The target is the PH domain of mouse diacylglycerol kinase delta.

Target sequence: TILKEGMLTKQNNSFQRSKRRYFKLRGRTLYYAKTAKSIIFDEVDLTDASVAESSTKNVNNSFTVITPCRKLILCADNRKEMEDWIAALKTVQN

Starting antibody Fv, with heavy and light chains each numbered sequentially: VH: QVQLQQSGAELVKPGASVKLSCKASGYTFTYYDMYWVKQRPGQGLEWIGEIEPKFGETNFNEKFKSKATLTVDKSSSTAYMQLSSLTSEDSAVYYCTREDPGGYWGQGTLVTVSA VL: DIQMTQSPASLSVSVGETVTITCRASENVGSYLAWYQQKQGKSPQLLVYAADDLADGVPSRFSGSGSGTQYSLKINSLQSEDFGSYYCQHEYGDRSTFGGGTKLEIK

Here is the predicted structure of the unmutated complex.
């Protein structure tokens, strides 16, 4: 069952690049790809993940997902979407 | 240290195709997109497109969408660009460059299209 | 594609002068803007990323500024090694575009 899905802006670690990606949260895995119709999705295992709103220079509605293997810096289109994503991600942290 | 080593200069005839390579080292190849950039003699830089190495998904400048094909070989950490139906307009230096963290460029490959 | 309008196209200045190069984007690029220096016969080198962050090893006489659609690169107290071509590049979204370039020549 998909817990949350939608488009987010994904940034690189240095904020040099941003890309729009379609994200799906299912179980304990965060999936993303270029579009909702993409055949292959990248997978981020959320085991031991932490999620928090982040303060990002010149960027609104930013939050960060940190796992032992990955760091994702993501931006939602508005604050409500950011808060909804953070809430959804926190339901699978345990 | 990050290095991008490009294949050698090419002299080709109009109408032919050429496949350029860019071998990456010093980082995990699948973690970063690879860009390709064109520069005609005495002219500016043009972004051709990019490839995400993990799954091979691409994005192109519309101008180059039918000219260039981007692929990767993950086992050798090598990106490729094939240019088709070559004309004199395709004579240029072609660079590969990694997007993030930025600043890593290959040395460039000169392609000369001559009858 | 987002258009990047870079000005001036060329500039003739003396060592020690201060130079400002500008880029205007046709759409907001969210400060995902880089500046590159290219010397003749060489690959471009990153000077500034994220609009105003200096790349490692870049002298502090270089600085970037701007947001939204308007961006600038400033070179204070220009040195002889600073002559060459300069390009802005946006990396917002799934596309990227370079500005047309600025050739910086010794007066």
């Amino acid at each position: 069952t998909i817990l949350k899905e939608g488009m987010l802006t994904k940034q690189n670690n240095s904020f040099q690049r941003s890309k729009r990606r379609y994200f799906k949260l299912r179980g304990r895995t965060l999936y993303y790809a270029k579009t909702a119709k993409s055949i292959i999705f990248d997978e981020v295992d959320l085991t031991d993940a932490s999620v928090a709103e982040s303060s990002t220079k010149n960027v609104n509605n930013s939050f960060t997902v940190i796992t032992p293997c990955r760091k994702l810096i993501l931006c939602a289109d508005n604050r409500k979407e950011m808060e909804d994503w953070i809430a959804a991600l926190k339901t699978v942290q345990n | 240290q990050v290095q991008l080593q490009q294949s050698g200069a090419e002299l080709v005839k109009p109408g032919a195709s050429v496949k350029l390579s860019c071998k990456a080292s010093g980082y995990t190849f699948t973690y970063y997109d690879m860009y390709w950039v064109k520069q005609r003699p005495g002219q500016g830089l043009e972004w051709i497109g990019e490839i995400e190495p993990k799954f091979g998904e691409t994005n192109f400048n519309e101008k180059f969408k039918s000219k260039a094909t981007l692929t990767v070989d993950k086992s050798s950490s090598t990106a490729y660009m094939q240019l088709s139906s070559l004309t004199s307009e395709d004579s240029a230096v072609y660079y590969c460059t990694r997007e993030d963290p930025g600043g890593y460029w290959g040395q460039g490959t000169l392609v000369t299209v001559s009858a | 594609d987002i258009q990047m309008t870079q000005s001036p196209a060329s500039l003739s200045v003396s060592v020690g002068e201060t130079v400002t190069i500008t880029c205007r984007a046709s759409e907001n690029v969210g400060s995902y803007l880089a500046w590159y220096q290219q010397k003749q016969g060489k690959s471009p080198q990153l000077l500034v990323y994220a609009a105003d962050d200096l790349a490692d090893g870049v002298p502090s006489r270089f600085s970037g500024s701007g947001s939204g659609t308007q961006y600038s690169l400033k070179i204070n107290s220009l040195q002889s090694e600073d002559f060459g071509s300069y390009y802005c590049q946006h990396e917002y979204g799934d596309r990227s575009t370079f500005g047309g370039g600025t050739k910086l020549e010794i007066k």

All structures and mutation effects here are computed, and none is measured by experiment.

## Mutant 1: light positions 30, 91 and 95

Problem: What follows from light Gly30 to Gln, Glu91 to Asp and Arg95 to Trp?

Solution: The mutant comes out behind the starting design in the prediction. Light Glu91 forms a salt bridge with target Arg17, which the shorter Asp may struggle to reach, while the other two positions only graze the target. With no reliable model of the new complex, the cause stays open.

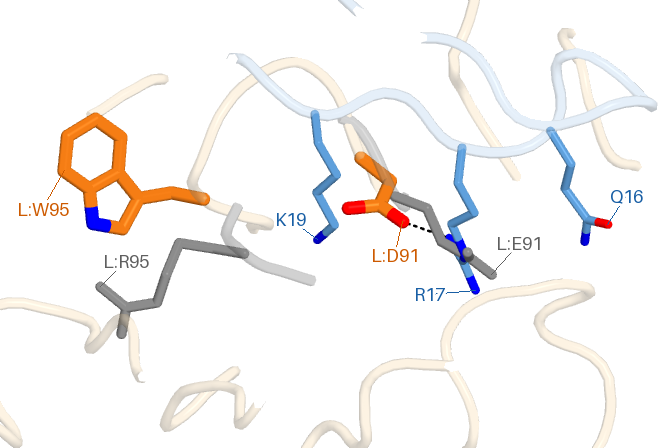
Light Glu91 to Asp and Arg95 to Trp near target Gln16, Arg17 and Lys19, with old side chains gray, new ones orange and target residues blue. Dashes in these pictures mark polar contacts in a single prediction; a bond that most other predictions lack is treated as absent in the text.

## Mutant 2: heavy 57 and 101, light 94

Problem: How do heavy Glu57 to Ala, heavy Pro101 to Thr and light Asp94 to Glu fare?

Solution: They are expected to hurt, and no dependable binding mode emerges. Light Asp94 pairs with target Arg21, and Glu keeps the charge but changes the reach. The heavy positions hardly meet the target, though losing proline could loosen CDR-H3.

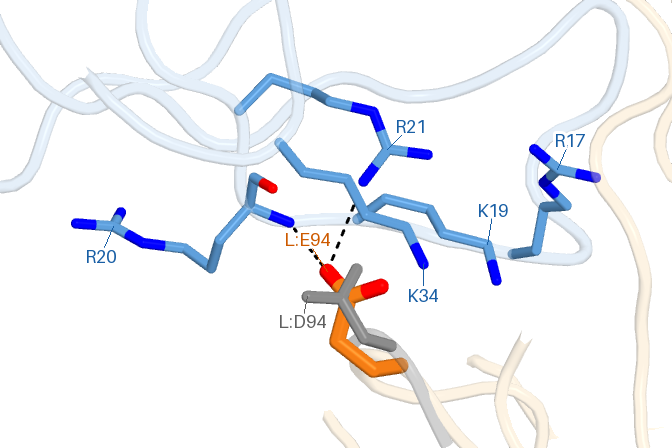
Light Asp94 to Glu near target Arg17, Lys19, Arg21 and Lys34.

## Mutant 3: heavy 35 and 55, light 32

Problem: What happens with heavy Tyr35 to Ile, heavy Phe55 to Asp and light Tyr32 to Ile?

Solution: The prediction puts this mutant behind, without settling on a structure. In the parent sequence, heavy Tyr35 hydrogen-bonds to target Arg17, light Tyr32 does so to target Gln11, and heavy Phe55 rests against target Ile40, Phe41 and Asp42. Ile cannot make those bonds, and Asp probably suits that partly hydrophobic, partly acidic patch poorly.

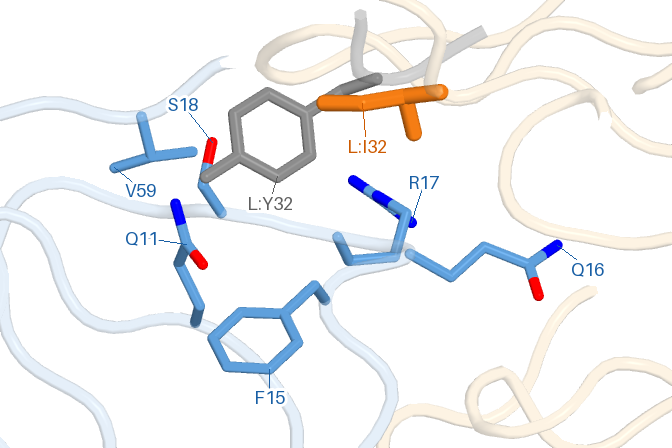
Light Tyr32 to Ile beside target Gln11, Phe15, Arg17 and Ser18.

## Mutant 4: heavy 55, light 32

Problem: What about heavy Phe55 to Tyr with light Tyr32 to Ile?

Solution: This pair also falls behind in the prediction, its placement uncertain. Heavy 55 stays aromatic, but light 32 gives up the ring lying along target Gln11, Phe15, Arg17 and Ser18. Either mutation could be responsible.

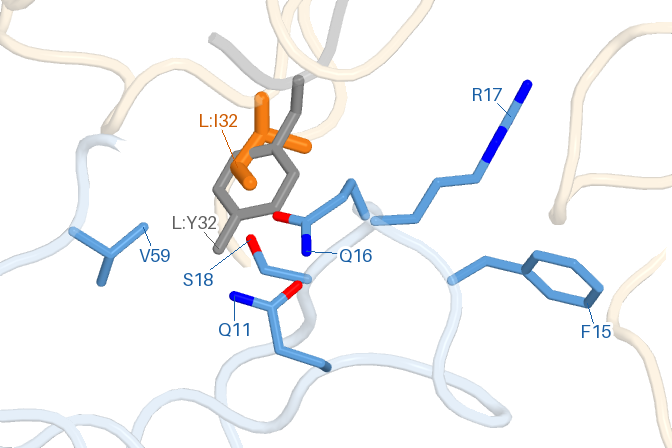
Light Tyr32 to Ile among target Gln11, Phe15, Gln16 and Arg17.

## Mutant 5: heavy 55, light 34 and 92

Problem: What is the effect of heavy Phe55 to Trp, light Ala34 to Gly and light Tyr92 to Asn?

Solution: The combination is expected to hurt and yields no trustworthy complex. Trp may be too bulky beside target Ile40 and Phe41. The light positions have little or no target contact, but smaller residues there could weaken the support for their loops.

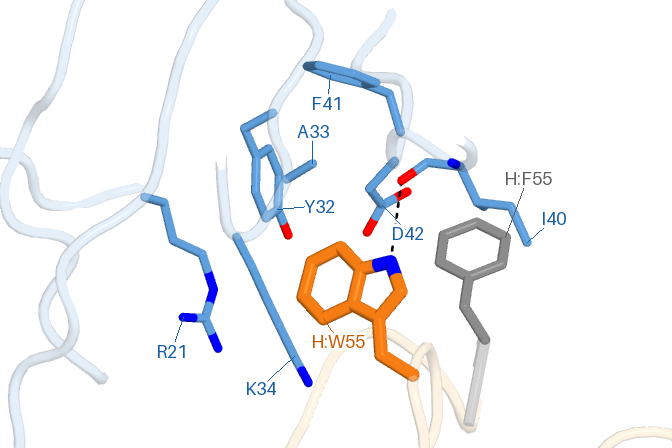
Heavy Phe55 to Trp near target Ile40, Phe41 and Asp42.

## Mutant 6: light 32

Problem: What does light Tyr32 to Arg do alone?

Solution: It comes out far ahead in the prediction and becomes the parent sequence. Arg trades the tyrosine's broad contacts for one with target Gln16, and the antibody shifts. Heavy Tyr31 now meets target Arg70, heavy Glu52 meets target Lys19, and heavy Phe55 moves from target Asp42 toward Arg21. Heavy Glu50 loses its salt bridge with target Lys19. The benefit probably comes from the new overall fit, since charge alone would hardly favor Arg against this basic surface.

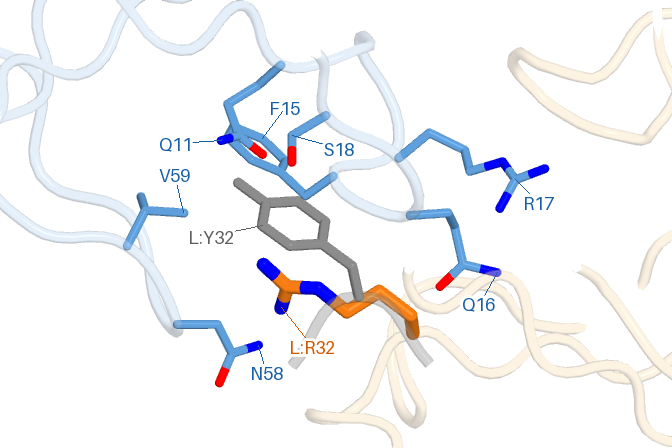
Light Tyr32 to Arg near target Gln11, Phe15, Gln16 and Arg17.

## Mutant 7: heavy 32 and 99, light 91

Problem: How does the design respond to heavy Tyr32 to Asp, heavy Glu99 to Val and light Glu91 to Met?

Solution: These mutations are expected to help, and all are carried forward. Heavy Asp32 hydrogen-bonds to target Asn13 and Gln16, where Tyr only brushed Asn13. Heavy Val99 swaps a hydrogen bond to target Asn12 for a backbone bond to Asn13 and contact with Phe15 and Gln16. Light Met91 leaves target Gln16 for Phe15, keeping its backbone bond to Arg17.

Covering target Phe15 with nonpolar side chains plausibly outweighs the salt bridges that heavy Glu52 loses with target Lys19 and Arg21, though no single mutation can be credited.

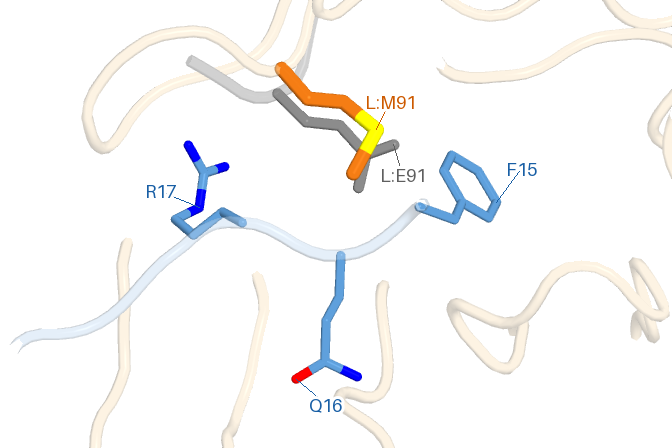
Light Glu91 to Met beside target Phe15, Gln16 and Arg17.

## Mutant 8: heavy 100, light 31

Problem: What comes of heavy Asp100 to Asn and light Ser31 to Asp?

Solution: The mutant moves ahead in the prediction and is the new parent sequence. Its local contacts explain little: heavy 100 still skims target Asn13 and Phe15, and light 31 still hydrogen-bonds to target Asn58. Elsewhere, heavy Pro101 gains contact with target Phe15 and heavy Phe55 with target Phe41, while heavy Lys54 loses its salt bridge to target Asp42.

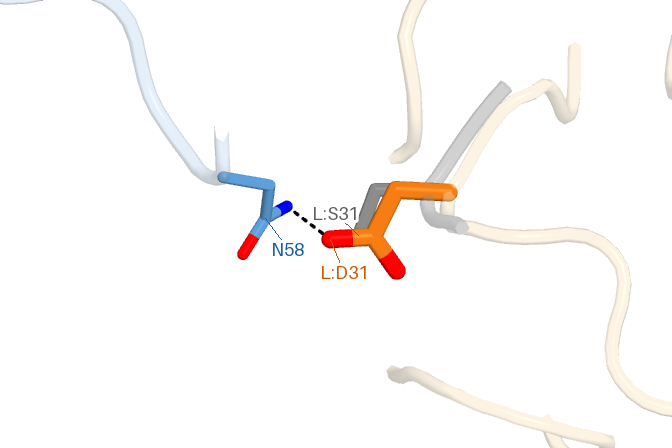
Light Ser31 to Asp beside target Asn58.

## Mutant 9: heavy 50 and 99, light 94

Problem: Where do heavy Glu50 to Arg, heavy Val99 to Ile and light Asp94 to Leu lead?

Solution: They land far behind in the prediction, with no convincing binding mode. Heavy Glu50 forms a salt bridge with target Arg17, so repulsion from Arg is a likely cause. Ile also adds bulk near target Phe15, and Leu removes an acid close to Arg17.

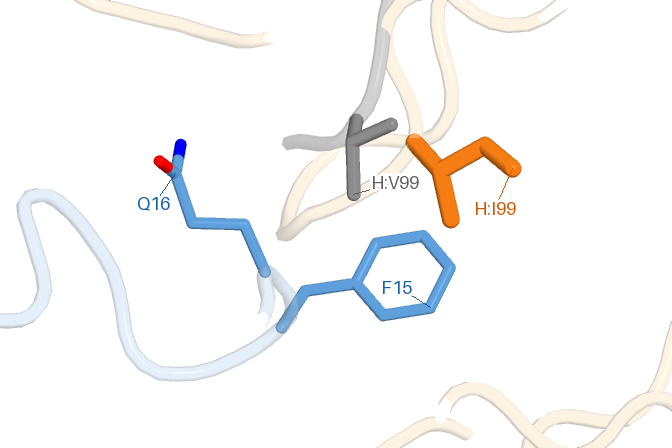
Heavy Val99 to Ile near target Phe15 and Gln16, laid onto the parent's pose.

## Mutant 10: heavy 52 and 99

Problem: What results from heavy Glu52 to Trp and Val99 to Trp?

Solution: The pair is expected to hurt badly, and the model cannot place the antibody reliably. Heavy Glu52 lies against target Lys19, and heavy Val99 against target Phe15 and Gln16. Either site may lack room for a large ring.

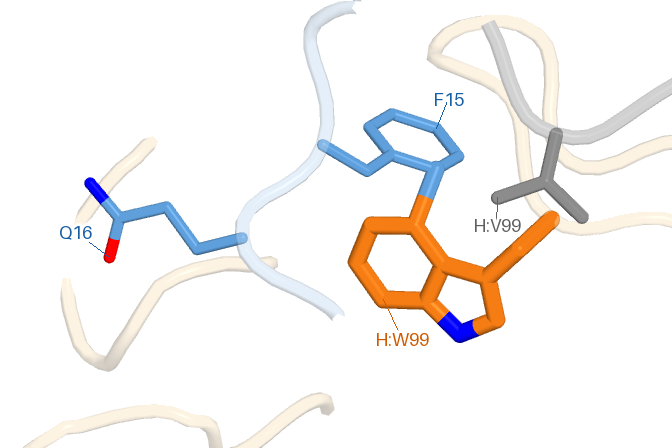
Heavy Val99 to Trp beside target Phe15 and Gln16.

## Mutant 11: heavy 100, light 93

Problem: How do heavy Asn100 to Gly and light Gly93 to Tyr compare with the parent sequence?

Solution: In the prediction, they trail far behind. Light Tyr93 keeps the backbone bond to target Arg17, and heavy Gly100 loses only a faint contact with target Phe15. However, heavy Asp32 and Val99 both lose their hydrogen bonds to target Asn13, despite new polar contacts elsewhere. Added flexibility or bulk may disturb the hold on this target loop.

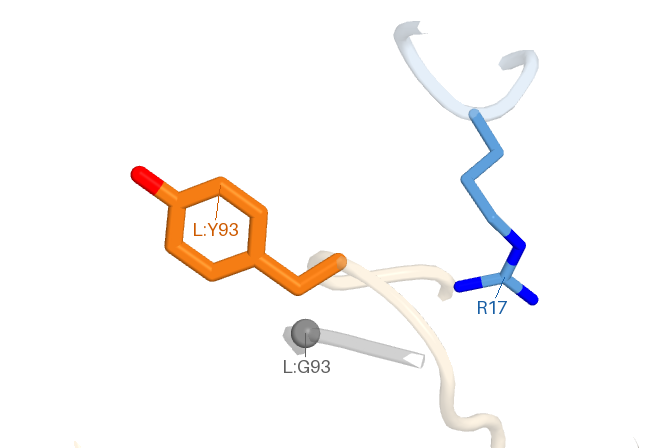
Light Gly93 to Tyr beside target Arg17.

## Mutant 12: heavy 55, light 32 and 49

Problem: What happens with heavy Phe55 to Glu, light Arg32 to His and light Tyr49 to Val?

Solution: This set is expected to hurt greatly, leaving the complex ill-defined. Heavy Phe55 sits among target Arg21, Tyr32, Ala33, Lys34, Ile40 and Phe41. Light Arg32 hydrogen-bonds to the backbone of target Phe15 and Gln16, and light Tyr49 covers target Ser14 and Phe15. The replacements probably lack the nonpolar surface or reach for these roles.

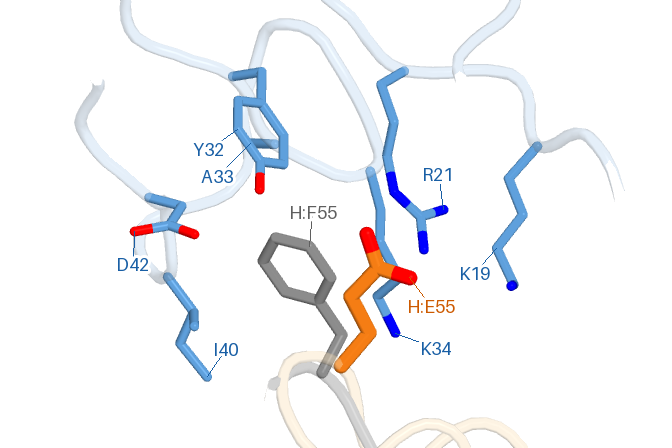
Heavy Phe55 to Glu near target Arg21, Tyr32, Lys34 and Ile40, laid onto the parent's pose.

## Mutant 13: heavy 55

Problem: What does heavy Phe55 to Tyr do by itself?

Solution: Tyr comes out behind in the prediction. It gains a hydrogen bond to target Asp42 and stays against Arg21 and Lys34, but loses target Tyr32, Ala33, Ile40 and Phe41. The hydroxyl seems to draw the ring out of its hydrophobic seat, and new salt bridges from heavy Lys54 and Glu57 do not compensate.

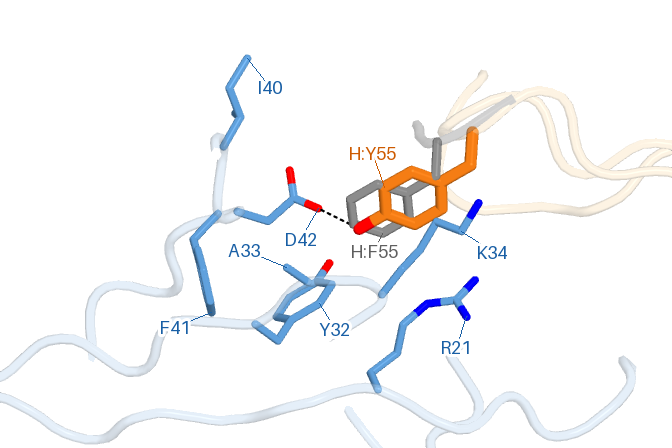
Heavy Phe55 to Tyr among target Arg21, Tyr32, Ile40, Phe41 and Asp42.

## Mutant 14: heavy 50

Problem: What is the effect of heavy Glu50 to Met?

Solution: Met is expected to hurt. The salt bridge with target Arg17 gives way to a glancing contact, and light Met91 and Arg95 lose their backbone bonds to that arginine. The acid apparently holds Arg17 where the light chain can also reach it.

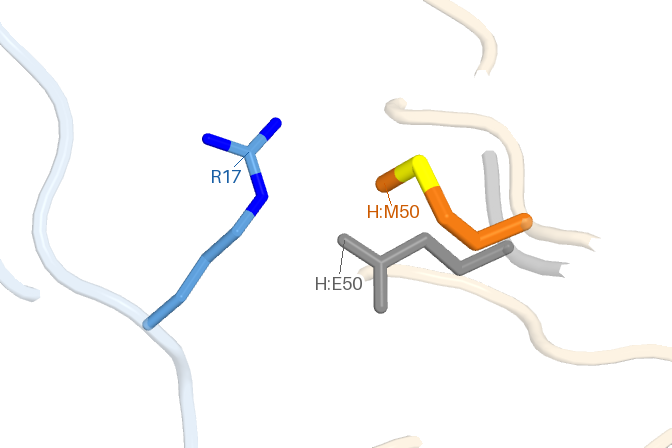
Heavy Glu50 to Met beside target Arg17.

## Mutant 15: heavy 52, light 32

Problem: How does heavy Glu52 to Trp fare with light Arg32 to Val?

Solution: The mutant drops far behind in the prediction, and its binding mode is unresolved. Val cannot supply the arginine's hydrogen bonds to the backbone of target Phe15 and Gln16, and Trp may crowd target Lys19. Their separate effects are unknown.

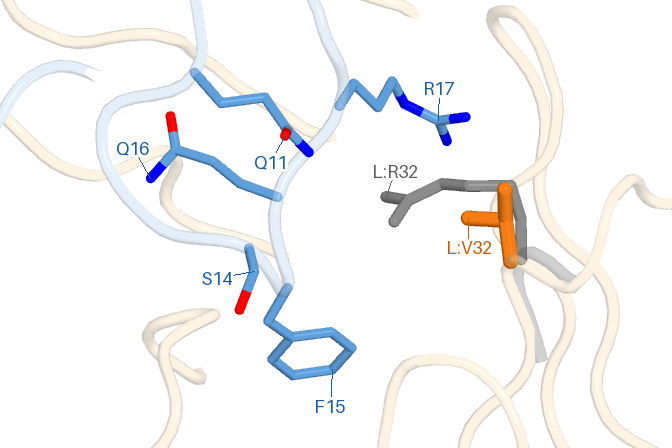
Light Arg32 to Val near target Phe15 and Gln16, laid onto the parent's pose.

## Mutant 16: heavy 31

Problem: What does heavy Tyr31 to Phe change?

Solution: It comes out about level in the prediction, and the parent sequence stays. Phe keeps the contact with target Arg70 and the backbone bond to target Asn12, adding another to Gln16. The hydroxyl appears dispensable.

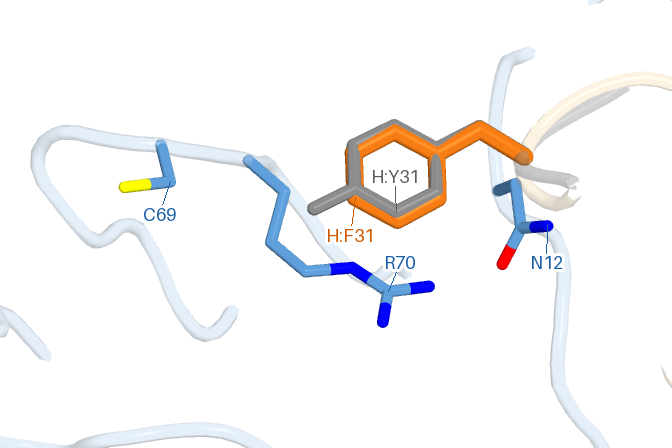
Heavy Tyr31 to Phe near target Asn12, Cys69 and Arg70.

## Mutant 17: heavy 50 and 59, light 32

Problem: What follows from heavy Glu50 to Tyr, heavy Asn59 to Thr and light Arg32 to Lys?

Solution: Together they are expected to hurt. Heavy Tyr50 offers target Arg17 a hydrogen bond in place of the salt bridge, and heavy Thr59 loses a marginal contact with it. Light Lys32 makes no lasting target contact, suggesting that positive charge alone cannot replace arginine's hydrogen-bonding group. Heavy Phe55 also slips off target Ile40 and Phe41.

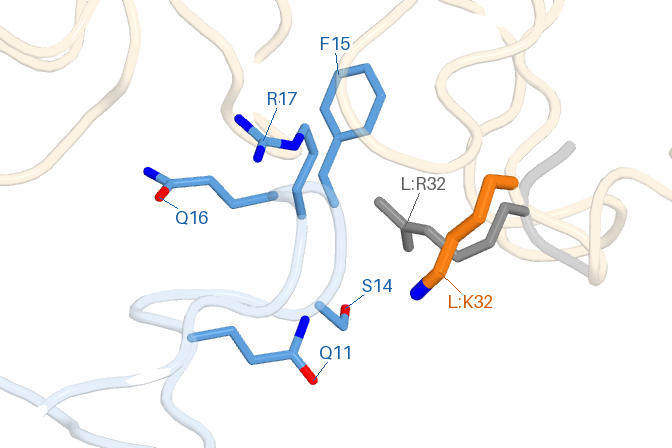
Light Arg32 to Lys near target Phe15, Gln16 and Arg17.

## Mutant 18: heavy 31 and 33

Problem: What comes of heavy Tyr31 to Thr and Asp33 to Lys?

Solution: The prediction leaves this mutant far behind, with no credible placement. Heavy Asp33 forms a salt bridge with target Lys19, which Lys would probably repel. Thr also removes the ring that lies against target Arg70.

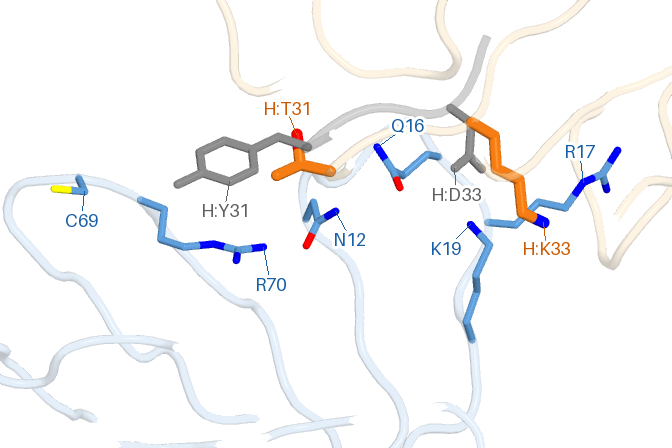
Heavy Tyr31 to Thr and Asp33 to Lys near target Asn12, Lys19 and Arg70, laid onto the parent's pose.

## What this target wants

Mutant 8 is the best design overall, far ahead of the start in the prediction and with a confidently modelled interface. It carries heavy Asp32, Val99 and Asn100 and light Asp31, Arg32 and Met91.

Its sequence: VH: QVQLQQSGAELVKPGASVKLSCKASGYTFTYDDMYWVKQRPGQGLEWIGEIEPKFGETNFNEKFKSKATLTVDKSSSTAYMQLSSLTSEDSAVYYCTRVNPGGYWGQGTLVTVSA VL: DIQMTQSPASLSVSVGETVTITCRASENVGDRLAWYQQKQGKSPQLLVYAADDLADGVPSRFSGSGSGTQYSLKINSLQSEDFGSYYCQHMYGDRSTFGGGTKLEIK

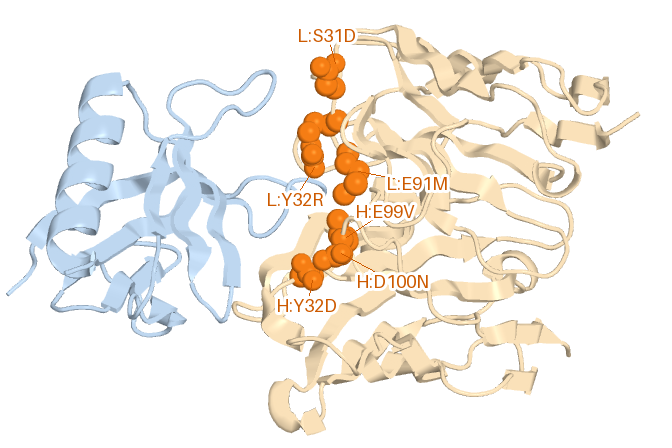
The final complex, with the target pale blue, the binder pale orange and side chains that differ from the start as orange spheres.

The predictions favor a close hold on the target loop from Asn12 to Arg17. Light 32 does best as Arg, bonding to the loop's backbone, while heavy Asp32 bonds to its polar residues. Target Phe15 is best enclosed by nonpolar surface, from heavy Val99 and Pro101 and light Ala34, Leu46, Tyr49 and Met91.

Around this loop, the models prefer acids facing the target's basic residues: heavy Glu50 at Arg17, heavy Asp33 at Lys19, heavy Glu57 at Arg21 and light Asp52 at Lys57. Heavy 55 favors Phe for the patch around target Ile40 and Phe41, while heavy 31 accepts Tyr or Phe against target Arg70.

The clearest changes to avoid are removing the charge at heavy 50 and adding a hydroxyl at heavy 55. Positive charge at heavy 33 or 50, Trp at heavy 52 or 99, and replacing light Arg32 also look unfavorable, though that evidence comes only from combined mutations.